# Mutations at the interface of a minibinder and a GIY-YIG domain protein

The binder covered two neighbouring surfaces of its target, a GIY-YIG domain-containing protein from Bacteroidaceae: a largely hydrophobic patch and a set of loops bearing lysine and arginine. The 63-residue minibinder laid its second helix across the patch and extended its C-terminal loop along the basic surface. All structures and binding effects described here were computed, not measured.

Target sequence: MDILKKPVKMNHILSDFLSDTCNSLENLRRNNVYKEFYYHIKCENLEDFLSKDITQSVQYQNLLQDLMQIKGPVLYWYEITSSHSNNDIIRALKEYKQKRQRVTPVIYKNYNRRTNILYVGKCKENFWGRVMQHLGYYKTPTTQGLQLFHWAKELRLEVRLNALEFASDMKDIMPVIELFFAKQLQPLVGRHT

Starting binder sequence: MTKKERKKFYKKKYKEAKDKLKSNDFPGNKEIARFRVKKIAEAAKYRIKHPDEFTFNEADFPL

In silico complex, binder last:
Amino acid sequence: MDILKKPVKMNHILSDFLSDTCNSLENLRRNNVYKEFYYHIKCENLEDFLSKDITQSVQYQNLLQDLMQIKGPVLYWYEITSSHSNNDIIRALKEYKQKRQRVTPVIYKNYNRRTNILYVGKCKENFWGRVMQHLGYYKTPTTQGLQLFHWAKELRLEVRLNALEFASDMKDIMPVIELFFAKQLQPLVGRHT
Amino acid sequence: MTKKERKKFYKKKYKEAKDKLKSNDFPGNKEIARFRVKKIAEAAKYRIKHPDEFTFNEADFPL
Repeated sequence: MDILKKPVKMNHILSDFLSDTCNSLENLRRNNVYKEFYYHIKCENLEDFLSKDITQSVQYQNLLQDLMQIKGPVLYWYEITSSHSNNDIIRALKEYKQKRQRVTPVIYKNYNRRTNILYVGKCKENFWGRVMQHLGYYKTPTTQGLQLFHWAKELRLEVRLNALEFASDMKDIMPVIELFFAKQLQPLVGRHT
Repeated sequence: MTKKERKKFYKKKYKEAKDKLKSNDFPGNKEIARFRVKKIAEAAKYRIKHPDEFTFNEADFPL
């Protein structure tokens, strides 16, 4: 008669995960987010920081200072504030994607034609750097970024960046929060739905 | 530009970026400048292995 082996450490691991996650969520519920951040972007005013040093731009110094104060994990979304139709936005982004120069957000065939949310994302750390990627100031190997300078400048798109800074204990939960917000906000582009 | 030439360019940019990171001699805000160079290095390294995935543009790797 074989005696079933005792459960391995998986039950202990699951229990620790549940305890830590519940504590983090309760702390969020009691204490709320650390910071709310909002910034309006007229893409026609974006500069080509591939050839210029953004740290010496008078136009962006205050933005960079404010963004660098955000230390913790962030949930963020870009709201479309100009009068462009979603079809025109998608057409402009598709034309840029055909150049195959940078990794940009996925466009689904059935994209939401009525949403006013362009993109939803999260960032565990260095949110200022993630914003610079979305603005178009650097590329990554495989991570999608809006790259606004490279296609939205000519379109004269306008967006508002909205961000919520969470406590550091929320870092590993951010993907779940991002998925929930993406389901609620129905962003025009991006792979998380 | 041939695949070999593109890979050689990316290898050169990767080495230049790594050398710049080791020297750690950045004007202005060092955190921002260093981060940008680190991202250039990561992109160059990826493209050595995937030289056909992206359209070649020399201006995309400023150091």

Each mutant was made from, and compared with, the baseline, meaning the best design up to that point. Mutations always refer to the binder.

## K39->N

K39, in helix 2, rested against target Y138. With asparagine there, the mutant was expected to bind about as well as the baseline, which stayed in place. N39 hydrogen-bonded to target Q133 and binder R36 took up contact with Y138, while contacts with target P141 and L50 were lost. These changes may have cancelled out.

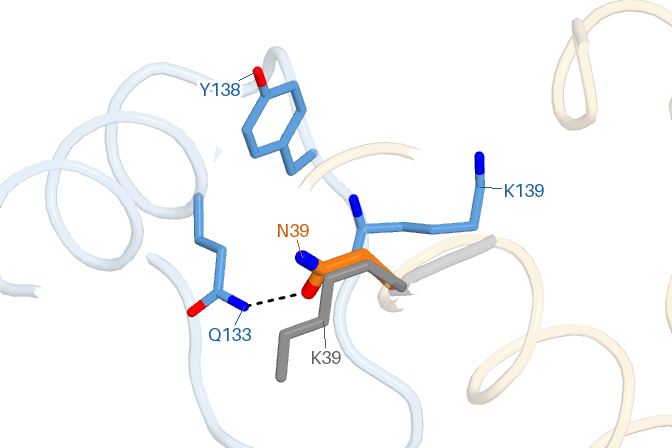
K39->N with target Q133, Y138 and K139, showing the old side chain in gray, the new one in orange and target residues in blue. In every panel, a dashed line is a polar contact in that particular model; the text counts only contacts that most of the models share.

## F54->Y

F54, in the C-terminal loop, lay against target Q101, R102 and V103. The tyrosine mutant was expected to be a weaker binder. It could not be placed reliably on the target, so no contacts explained the cost of the added hydroxyl.

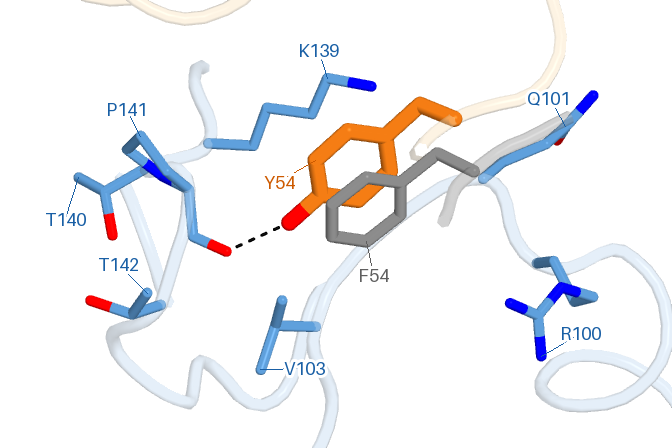
F54->Y with target residues including Q101, V103 and P141.

## K39->R and A43->L

In helix 2, K39 touched target Y138 and A43 touched target K139. Enlarging both was expected to give a weaker binder. The modelled complex was uncertain, and although crowding was possible, neither mutation could be singled out.

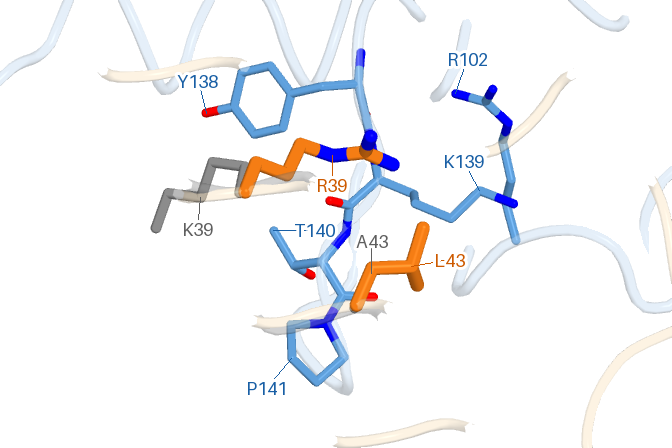
K39->R and A43->L laid onto the baseline pose, with target Y138, K139 and P141.

## F54->D and T55->E

F54 contacted target Q101, R102 and V103, while its loop neighbour T55 hydrogen-bonded to the backbone of target K99 and R100. This doubly acidic mutant was expected to be a much weaker binder. No dependable binding arrangement emerged. Negative charge near the basic loop perhaps could not make up for the lost aromatic ring.

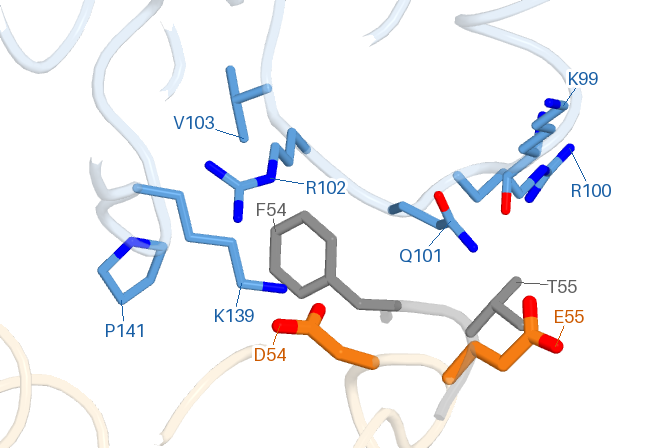
F54->D and T55->E with the target segment from K99 to V103.

## A43->D

The methyl group of A43 sat against target K139. With aspartate in its place, the design was expected to be a much stronger binder, and it became the baseline. D43 formed a salt bridge with K139, the likely source of the gain. It may also have offset the positive charge of binder R47, close to the same lysine. Elsewhere, binder R36 gained a hydrogen bond to the target F49 backbone, F54 reached target P141, and R47 lost its bond to the target Q101 backbone.

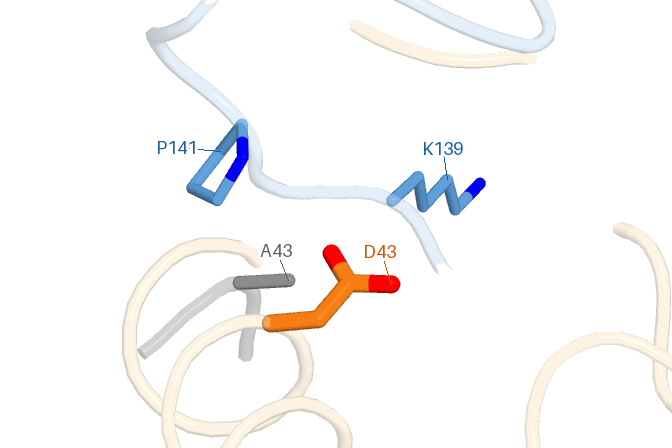
A43->D with target K139 and P141.

## F54->Y and P62->I

In the binder loop, F54 now contacted target R102, V103 and P141, whereas P62 only grazed target L50. A weaker binder was expected from this pair. Y54 hydrogen-bonded to the P141 backbone but left R102, I62 remained peripheral, and binder R36 lost its bond to target F49. Since F54->Y had been unfavorable alone, tyrosine probably contributed here too.

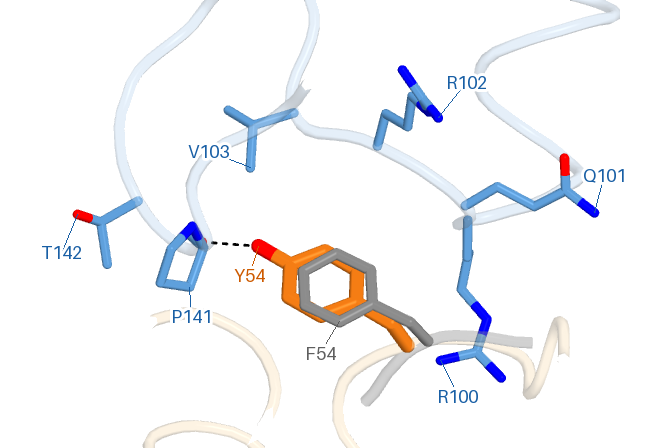
F54->Y with target R102, V103 and P141.

## E31->D and D60->Y

E31, in helix 2, leaned on target M68 and W128, and loop residue D60 formed salt bridges with target R102 and K139. The mutant was expected to be a weaker binder. The shorter D31 scarcely reached its partners. Y60 contacted target L50, Q101 and R102 and hydrogen-bonded to Q101, but could form no salt bridges. Lost packing, lost charge or both may have outweighed the new contacts.

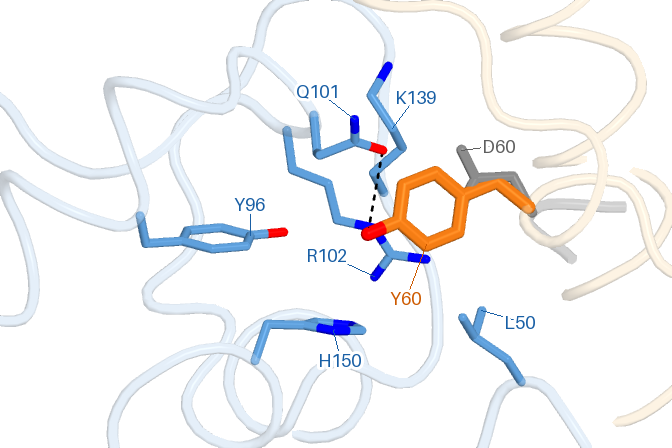
D60->Y with target L50, Q101, R102 and K139.

## K39->F and F54->N

K39 met target Y138, and F54 met target R102, V103 and P141. Together, the mutations were expected to produce a far weaker binder. F39 kept Y138 and added target T140, but N54 made no stable contact with the target. Loss of the ring at position 54 seemed the likelier cause, although it was not tested separately.

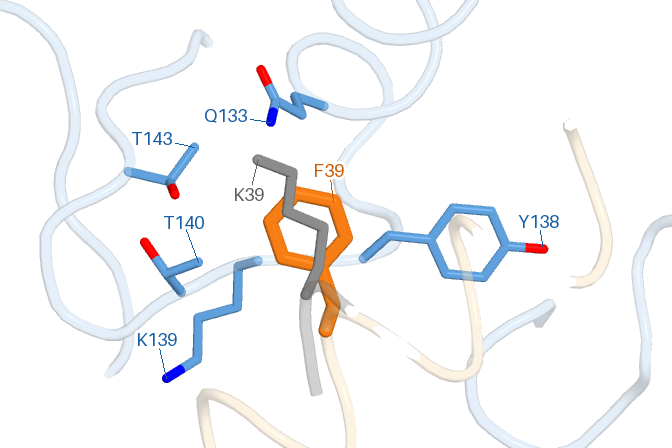
K39->F with target Q133, Y138 and T140.

## N29->S and E31->Y

Loop residue N29 brushed target T55 and M68, while E31 rested on target M68 and W128. The expectation for this mutant was weaker binding. S29 settled against T55 and Y31 retained both partners, so the contacts offered no clear explanation.

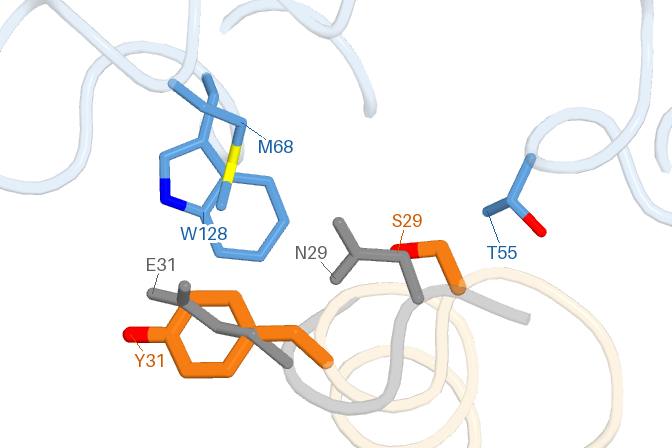
N29->S and E31->Y with target T55, M68 and W128.

## D43->E and D52->E

D43 held the salt bridge to target K139, and loop residue D52 bonded through its backbone to target R100. Lengthening both acids was expected to yield a weaker binder. E52 kept the backbone bond, whereas E43 touched target K139 and P141 without a salt bridge. This suggested that side-chain length mattered at position 43, in addition to charge.

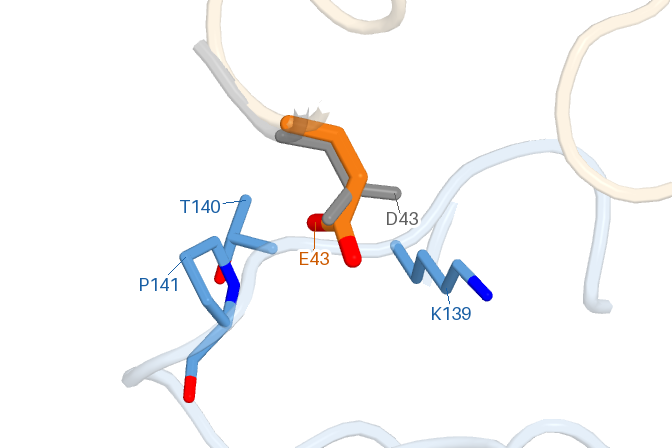
D43->E with target K139, T140 and P141.

## R47->Y

R47, in helix 2, placed its positive charge near target K139. The tyrosine mutant was expected to be a weaker binder. Y47 hydrogen-bonded to K139 and lay against it and target P141, but binder D43 lost its salt bridge. Removing an apparent repulsion thus seemed to cost a more valuable interaction.

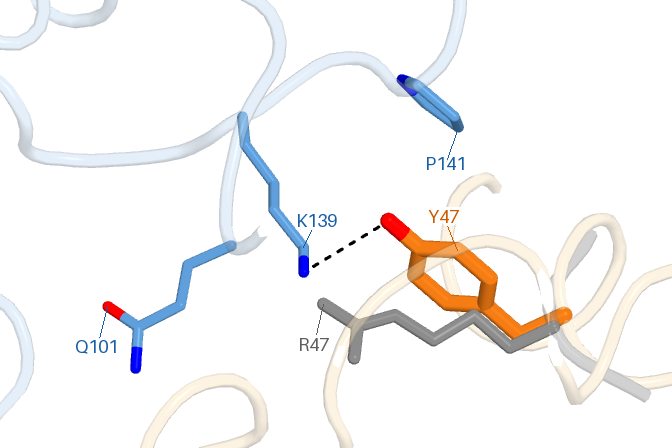
R47->Y with target Q101, K139 and P141.

## R36->K and D60->E

R36, in helix 2, touched target Y137 and hydrogen-bonded to the backbone of target F49 and Y137. D60 paired with target R102 and K139. This mutant was expected to be a stronger binder, and both mutations entered the baseline.

K36 lay along target Y137 and Y138. E60 contacted both basic residues, keeping the R102 salt bridge and exchanging the one to K139 for a hydrogen bond from its own backbone. Binder I32 gained a backbone hydrogen bond to target Y138, and binder K39 and D43 reached target T140 and P141, respectively. The pair may have improved the overall fit while preserving charge, but their contributions could not be separated.

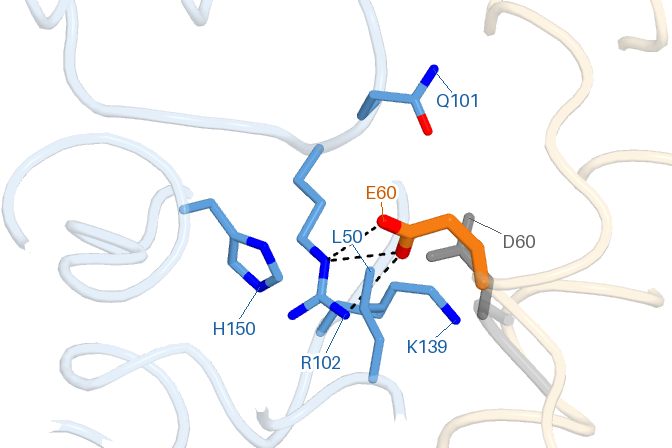
D60->E with target Q101, R102 and K139.

## R47->G and E53->I

In this baseline, R47 hydrogen-bonded to the target Q101 backbone, and the backbone of loop residue E53 bonded to target R100. A much weaker binder was expected after both were replaced. Its position on the target was uncertain. Glycine may have destabilized the helix as well as removing the arginine contact, and isoleucine removed an acid near a basic surface.

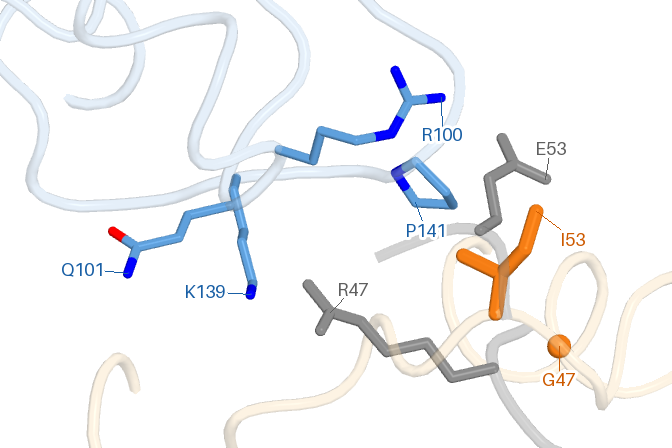
R47->G and E53->I with target R100, Q101 and K139.

## I32->L and R47->Y

I32, in helix 2, nestled among target I54, T55, L64, M68 and W128 and bonded through its backbone to target Y138. R47 bonded to target Q101. The mutant was expected to be a far weaker binder. L32 traded M68, W128 and the Y138 bond for target M132 and Y137. Y47 again engaged target K139 while the D43 salt bridge disappeared. Both parts of the interface probably suffered.

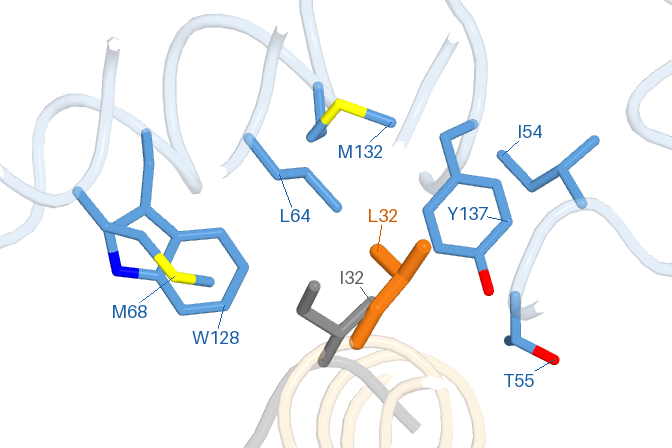
I32->L with target L64, M68, W128, M132 and Y137.

## Y46->L and E60->P

Y46, in helix 2, covered target P141 and T142, and E60 engaged target R102 and K139. Replacing them was expected to make a much weaker binder. L46 retained only P141, and P60 made only a backbone hydrogen bond with K139. The binder shifted, with E31 gaining a salt bridge to target K71 and I32 losing target L64 and Y138. The smaller side chain, the lost charge or proline's rigidity could each have contributed.

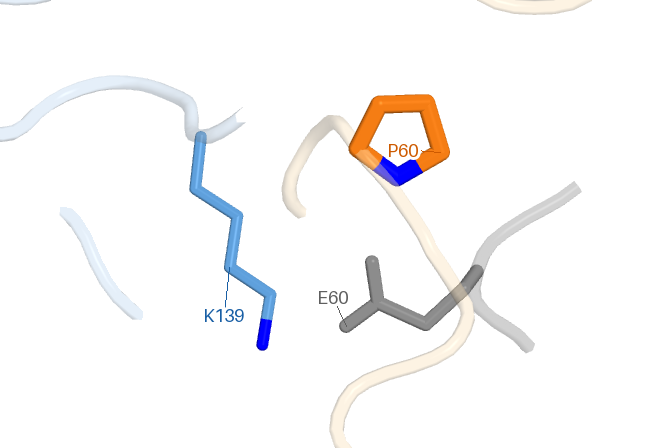
E60->P with target K139, the baseline binder laid onto the new pose.

## A43->D, R36->K and D60->E combined

The best design carried these three mutations and was expected to be a much stronger binder than the starting sequence. Its interface was modelled with confidence.

Final binder sequence: MTKKERKKFYKKKYKEAKDKLKSNDFPGNKEIARFKVKKIAEDAKYRIKHPDEFTFNEAEFPL

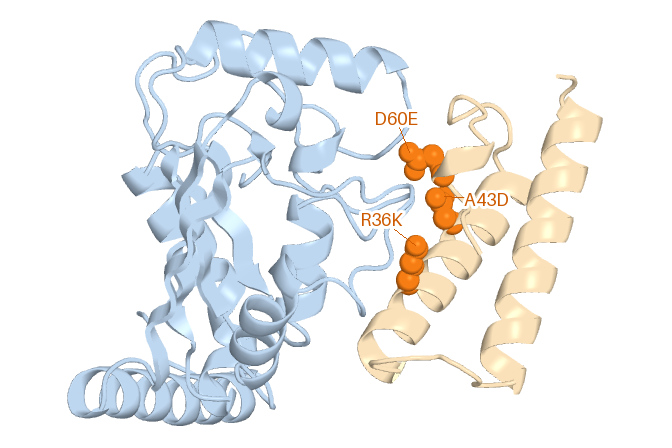
The whole final complex, with the target in pale blue, the binder in pale orange and side chains that differ from the start as orange spheres.

## What the predictions favored

At the target's basic loops, the predictions favored precisely placed acids. The clearest case was aspartate at binder position 43, paired with target K139. Glutamate at 60, paired with target R102, was favored together with lysine at 36. Phenylalanine was the preferred residue tried at 54, and arginine at 47. Binder Y46 covered target P141 and T142, while binder D52, E53 and T55 held target R100 through backbone hydrogen bonds. On the hydrophobic patch, the best design kept the nonpolar I32 and F35 and the long side chain of E31. Position 39 tolerated asparagine in the starting design.

The predictions disfavored adding a hydroxyl to F54 or disturbing the salt bridge between binder D43 and target K139. Mutants with small polar residues at 54, uncharged residues at 60, glycine at 47 or leucine at 32 were also disfavored, although each carried a second mutation. New contacts generally did not improve predicted binding when they came at the expense of this salt bridge or the aromatic packing.